Reading Mutations at a Minibinder Interface

The target is the putative restriction endonuclease domain-containing protein from Planctomycetia, of which the sequence shown may be a single domain.

Target sequence: MATTSTPRLMTAEEFMKAELGEGLHELVRGEVVPVTPPGPEHGYLCSNLVTLLHVYGRRTGLGYCLSNDSAIQTTRGPDTVRGADVSFYTEARWPRSSLGPGLSPVPPDLVIEVVSPGNRRGELLAKVAEYLDARTLVVWLVYPKTRSVAIYRDSESPPVVLGADDAVEGLPELPGFRCLVSEVFA

Starting binder, the first baseline: MRRPGESRADYYERLIRELFRLYRAGGDGPTVAAQRAQIARINAAEDELTDAELLAIYEEAFRV

The two are predicted to dock like this:
């Protein structure tokens, strides 16, 4: 029920239980915001990324991958809840046995966002800054148009940008992980 | 605002660095208004760049 003068800010708990009508939504510092549904190329690339990371996690026992815009709380008081395209949690940070219907109590080690044609760079980079401030260790932006991956580790350094002929490797947060950038787009 | 002698590409890159600085200013974090204003400035600056200029930014500044 809406208020008559000053809308009350919604909490993350209220957001996760809310009936928000049609379409996809996120919570941004207590305000519900619509999200454009992704197209099929976006979905295909997310599937590739999940496959690469989930296989890695199963092979090494180090962690696991989440998909399907699984909710991540990035701010508190007022609350922000994002639906990341792909996230990866180490067992050390949040054991798989702890998975349930509620929000994670900790940020993922890795967030991946696959860029859609309607995404503006300012909004994308604001989300990168938000995830890093929330203590996600690394954020990837995956660019279908240029077939590239930008890897952000902290807010003070430029990203490492990998093109189609490069490999994603040497990441301290994902020890032993390696894939060709071309495999992301295969 | 873009400075005398600052190229459009350099201005755009500076706005992006300023966006990240909003989050790393110790303790306070950005207001929603400050964040939205900076995003709007970045979007307007991006609209002034060609696809070739954007690609060149990636190839020169961040290529591995």
């Amino acid at each position: 029920m809406a208020t008559t003068s000053t809308p009350r800010l919604m909490t993350a708990e209220e957001f996760m239980k809310a009936e928000l009508g049609e379409g996809l939504h996120e919570l941004v510092r207590g305000e519900v915001v619509p999200v454009t549904p992704p197209g099929p190329e976006h979905g295909y690339l997310c599937s590739n990324l999940v496959t690469l990371l989930h296989v890695y996690g199963r092979r090494t026992g180090l962690g696991y991958c989440l998909s399907n815009d699984s909710a991540i709380q990035t701010t508190r008081g007022p609350d922000t809840v994002r639906g990341a395209d792909v996230s990866f949690y180490t067992e050390a940070r949040w054991p798989r046995s702890s998975l349930g219907p509620g929000l994670s109590p900790v940020p993922p080690d890795l967030v991946i966002e696959v860029v859609s044609p309607g995404n503006r760079r300012g909004e994308l980079l604001a989300k990168v800054a938000e995830y890093l401030d929330a203590r996600t260790l690394v954020v990837w932006l995956v660019y279908p148009k240029t077939r590239s991956v930008a890897i952000y580790r902290d807010s003070e350094s430029p990203p490492v940008v990998l093109g189609a002929d490069d490999a994603v490797e040497g990441l301290p947060e994902l020890p032993g992980f390696r894939c060709l950038v071309s495999e992301v787009f295969a | 605002m873009r400075r005398p002698g600052e190229s459009r590409a350099d201005y755009y890159e500076r706005l992006i660095r300023e966006l990240f600085r909003l989050y790393r200013a110790g303790g306070d974090g950005p207001t929603v208004a400050a964040q939205r204003a900076q995003i709007a400035r970045i979007n307007a600056a991006e609209d002034e760049l060609t696809d070739a200029e954007l690609l060149a930014i990636y190839e020169e500044a961040f290529r591995v």

All structures and binding effects described here are computed estimates, not measurements, and would need experimental confirmation.

1. The first mutant carries N43W, in helix 2 of the binder. The binder with N43W should bind the target far less avidly than the baseline, which therefore stays unchanged. In the baseline, the N43 backbone hydrogen-bonds to target R120, while its side chain packs against R120 and hydrogen-bonds to target E123. For W43 the model finds no reliable placement. Tryptophan is much larger than asparagine and lacks its amide, which probably explains the loss.

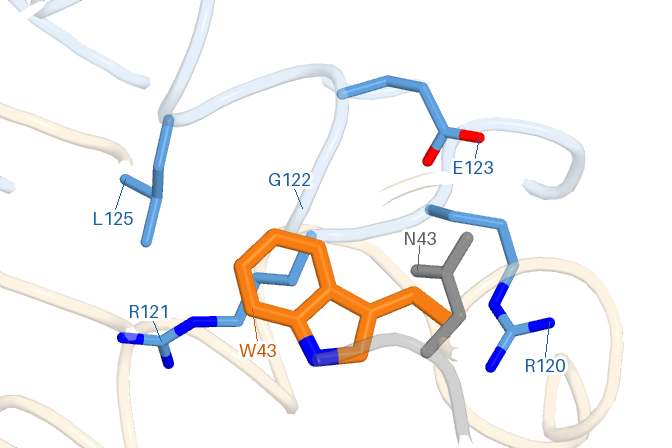
Close-up of N43W laid onto the earlier pose, with the old side chain gray, the new one orange and target residues R120, R121, G122, E123 and L125 blue. Here and below, any dashes link polar atoms that lie close in one sampled model; a bond that most other predictions lack is treated as absent in the text.

2. The second mutant combines F20E, in helix 1, with N43H, in helix 2. With both mutations introduced, the predicted affinity of the binder for the target falls sharply, and the baseline is kept. F20 packs against target L125, V128, A129, Y152 and S155, a largely nonpolar patch; N43 makes the R120 and E123 contacts already described. Neither new side chain is placed with confidence. A charged glutamate is likely a poor substitute for an aromatic ring on such a surface, but the pair was tested together, so the loss cannot be divided between them.

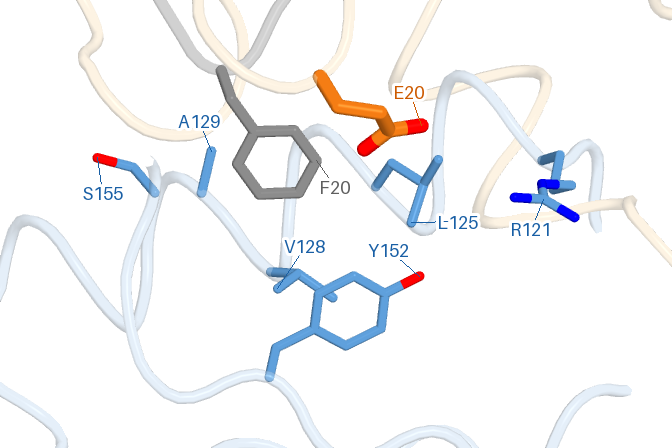
Close-up of F20E laid onto the earlier pose, with target residues R121, L125, V128, A129, Y152 and S155.

3. The third mutant carries N43Y alone. Its predicted consequence is severely weakened binding, so the baseline does not move. The asparagine again gives up its place beside target R120 and its hydrogen bond to target E123, and the model cannot settle Y43 there. Tyrosine has a polar hydroxyl, yet it is far bulkier than asparagine; size is the likelier obstacle.

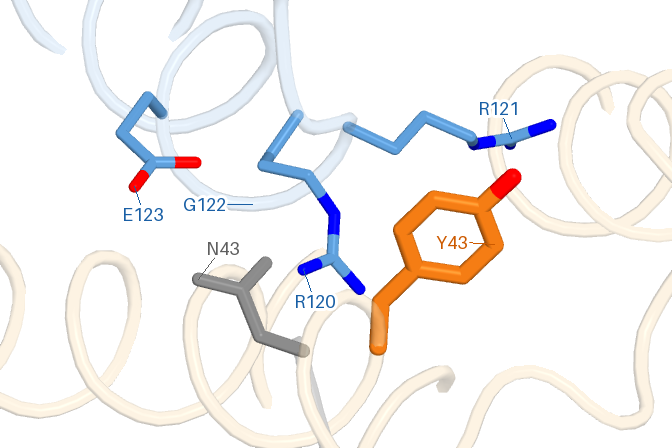
Close-up of N43Y laid onto the earlier pose, with target residues R120, R121, G122 and E123.

4. The fourth mutant carries L55Y, in helix 3. The predicted verdict is an improved binder, and L55Y is carried forward into the baseline. Neither L55 nor Y55 holds a steady contact with the target. The changes appear elsewhere: the side chains of binder R24 and N43 gain hydrogen bonds to the backbone of target S155 and G122, respectively, while binder F20 no longer packs against target L125. The contacts do not show how Y55 would bring this about.

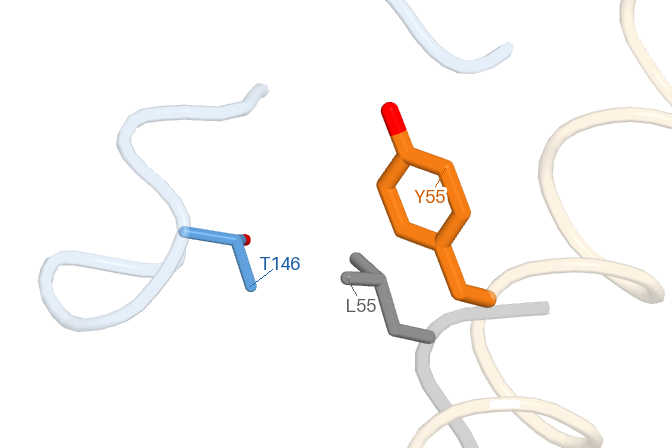
Close-up of L55Y, with target residue T146.

5. The fifth mutant combines L22F, in helix 1, with N43F. Modelled in complex with the target, it is seemingly a far weaker binder, and the baseline stands. L22 has no steady target contact, whereas N43 now hydrogen-bonds through its side chain to both E123 and the backbone of G122, besides its backbone bond to R120. Neither phenylalanine finds a dependable position. F43 would be larger and unable to form the side-chain hydrogen bonds, a plausible cause, though L22F may contribute.

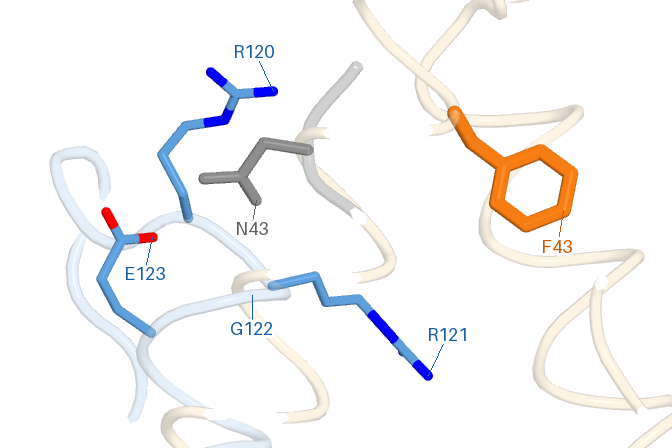
Close-up of N43F laid onto the earlier pose, with target residues R120, R121, G122 and E123.

6. The sixth mutant carries Y23F, in helix 1. The binder with Y23F should bind the target less avidly than the baseline, which is retained. Y23 packs against target A126, A129 and E130, and its side chain hydrogen-bonds to the backbone of A126. F23 keeps the packing but loses that bond, as expected when the hydroxyl is removed. This probably accounts for part of the loss, although the whole pose also shifts: binder D51 gains a salt bridge with target K145, while binder D28 and V32 lose their contacts with target R29.

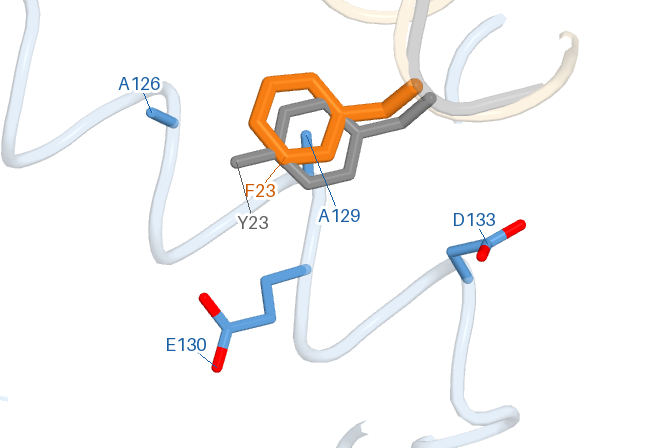
Close-up of Y23F, with target residues A126, A129, E130 and D133.

7. The seventh mutant carries F62V, in the binder's C-terminal loop. With F62V introduced, the predicted affinity for the target drops steeply, and the baseline remains as it was. F62 packs against target V161; V62 has no trustworthy position in the model. Valine is also nonpolar, so the likely deficit is the size and aromatic surface of the lost ring.

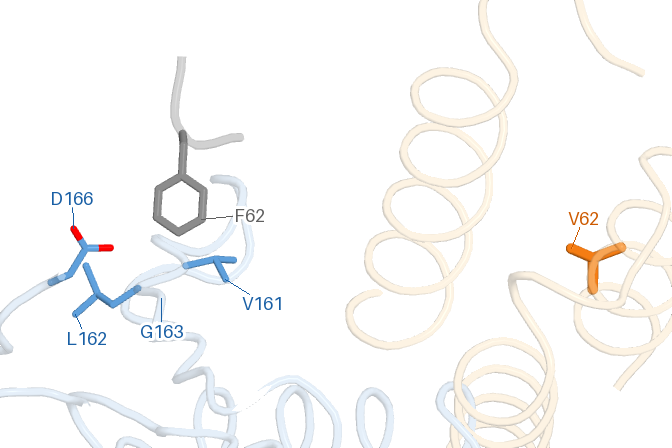
Close-up of F62V laid onto the earlier pose, with target residues V161, L162, G163 and D166.

8. The eighth mutant combines N43E with F62R. The predicted consequence is greatly weakened binding, and neither mutation is kept. The baseline has N43 bonded to target R120, G122 and E123, and F62 packed against target V161. Neither replacement is modelled with confidence. E43 would bring a negative charge toward target E123, and R62 would put a charge where a ring met a nonpolar side chain; either could hurt, and the test does not separate them.

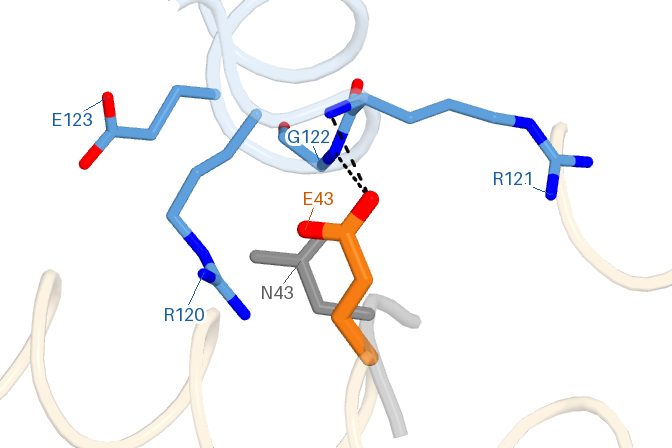
Close-up of N43E, with target residues R120, R121, G122 and E123.

9. The ninth mutant carries E59R, in the loop after helix 3. The predicted verdict is an improved binder, and E59R joins L55Y in the baseline. E59 makes no steady contact. R59 packs against target V161, hydrogen-bonds through its side chain to that residue's backbone, and forms a salt bridge with target D166. Replacing a negative charge with a positive one near an aspartate plausibly drives the gain. The pose also shifts, with binder E46 gaining a salt bridge to target R121 and binder R24 losing its packing on target E156.

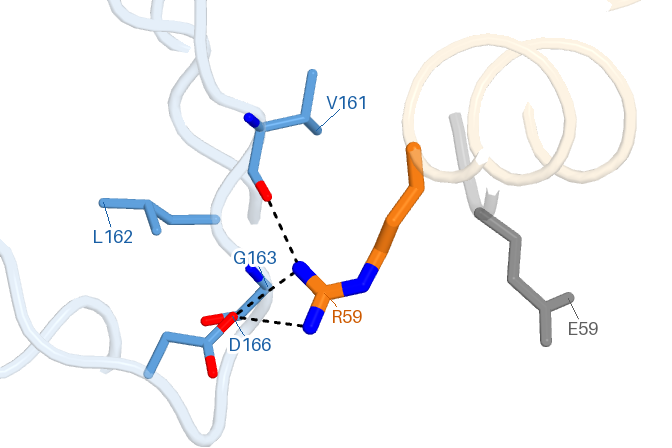
Close-up of E59R, with target residues V161, L162, G163 and D166.

10. The tenth mutant carries D28N, in the loop between helices 1 and 2. Modelled with the target, it is seemingly no different as a binder, and D28 stays in the baseline. Neither D28 nor N28 has a steady target contact, which fits the lack of effect.

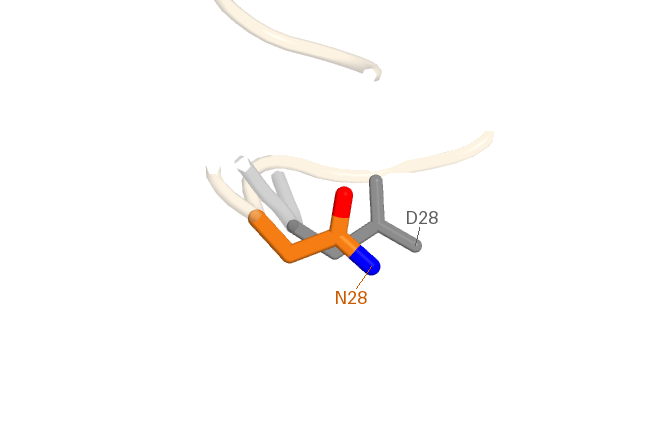
Close-up of D28N, with no target residue near enough to be drawn.

11. The eleventh mutant combines Q35E, in helix 2, with E60S, in the C-terminal loop. The binder with both mutations should bind the target more avidly than the baseline, and both are carried forward. Q35 and E60 make no steady contacts. E35 forms a salt bridge with target R29 and packs against target A126, though it also lies near the like charge of target E130; S60 only grazes target T146. The pose shifts, bringing binder F62 against T146 and binder V64 against target Y143. The new salt bridge is a reasonable source of the gain, but E60S was never tested apart from it.

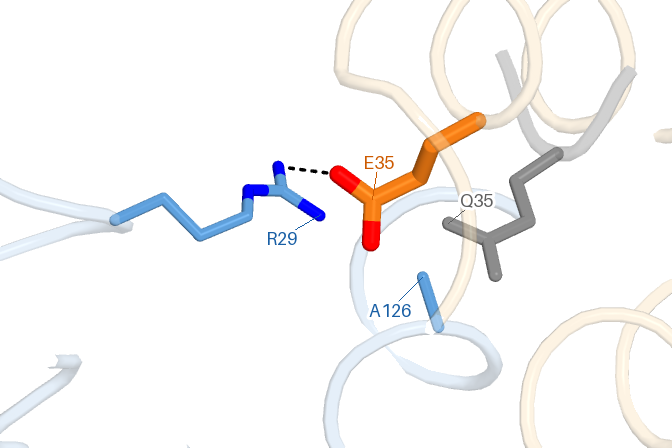
Close-up of Q35E, with target residues R29 and A126.

12. The twelfth mutant carries F20R, in helix 1. With F20R introduced, the predicted affinity for the target falls heavily, and the baseline keeps F20. That ring packs against target V128, A129 and S155, whereas R20 cannot be placed reliably. A charged side chain is probably ill suited to this mostly nonpolar contact.

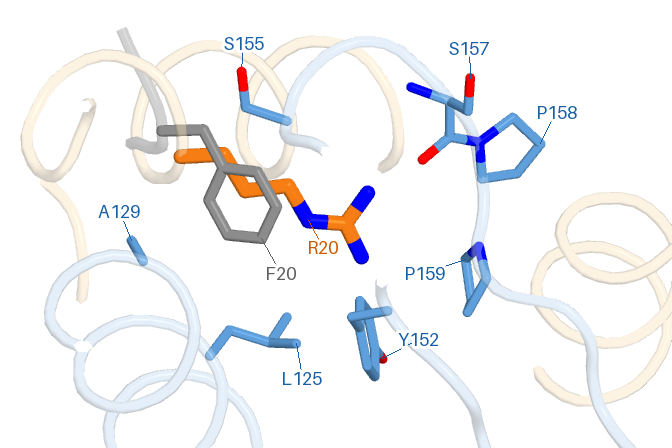
Close-up of F20R laid onto the earlier pose, with target residues L125, A129, Y152, S155, S157, P158 and P159.

13. The thirteenth mutant combines L19F, in helix 1, with N43V. The predicted consequence is profoundly weakened binding, so the baseline is unchanged. L19 packs against target L125 and A126, and N43 keeps its bonds to target R120, G122 and E123. Both replacements lack a credible pose. Valine is not bulky, but it cannot replace the asparagine's side-chain hydrogen bonds, a likely contributor; the share due to L19F is unknown.

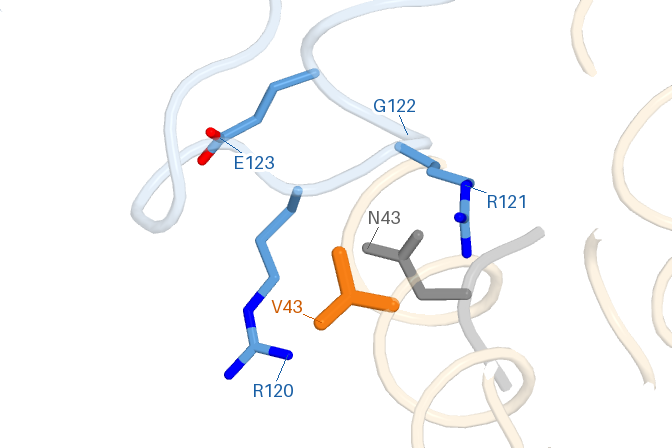
Close-up of N43V, with target residues R120, R121, G122 and E123.

14. The fourteenth mutant carries D28N, now in the updated baseline. The predicted verdict is an equivalent binder, and D28 is again retained. D28 lies only at the fringe of target R76 and G77. N28 packs against target P78 and hydrogen-bonds through its side chain to the backbone of G77, yet these contacts bring no predicted benefit, and the model does not show why.

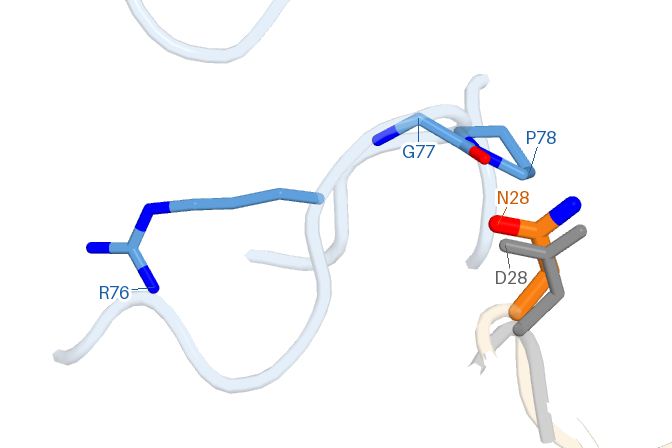
Close-up of D28N in the updated baseline, with target residues R76, G77 and P78.

15. The fifteenth mutant combines R17E, in helix 1, with Y58K, in helix 3. Modelled in complex with the target, it is seemingly a far weaker binder, and the baseline holds. Position 17 has no steady contact before or after. Y58 packs against target R121, while K58 sets a like charge near it, a probable source of repulsion. The pose also shifts, and binder E46 loses its salt bridge with R121. R17E cannot be excluded as a contributor.

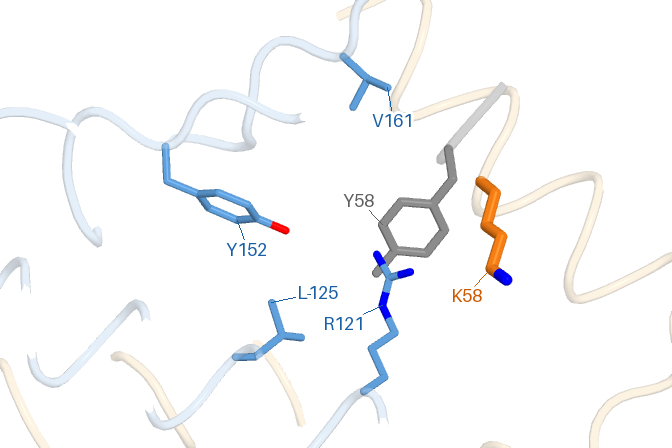
Close-up of Y58K, with target residues R121, L125, Y152 and V161.

The overall best design is therefore the baseline from the eleventh mutant, carrying L55Y, E59R, Q35E and E60S. It is predicted to bind far better than the starting binder.

Final binder sequence: MRRPGESRADYYERLIRELFRLYRAGGDGPTVAAERAQIARINAAEDELTDAELYAIYRSAFRV

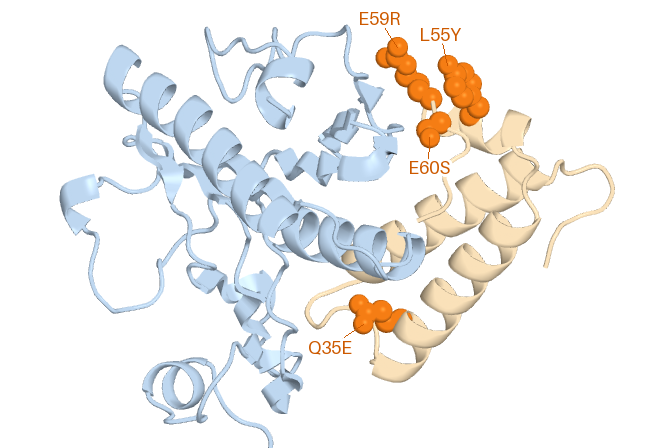
The whole final complex, with the target pale blue, the binder pale orange and the side chains that differ from the start as orange spheres.

What this target wants from a binder, as far as the predictions favor, is a nonpolar helix 1 face framed by well-matched polar contacts. I16, L19 and F20 cover target L125, A126, V128 and A129; position 20 favors an aromatic ring over a charge. Position 23 favors tyrosine, whose hydroxyl seems to matter as well as its ring. In helix 2, position 43 favors asparagine, small and able to hydrogen-bond: tryptophan and tyrosine each fail alone, while histidine, phenylalanine, glutamate and valine fail only in combinations. Acidic side chains at 46 and 47 suit target R121 and R120, and one at 35 may suit R29. Near the C-terminus, arginine at 59 suits D166, and phenylalanine at 62 is favored over the smaller valine. A positive charge at 58, facing R121, is best avoided, though that evidence comes from a double mutant. Position 28 appears tolerant of asparagine, and the benefit of tyrosine at 55 remains unexplained.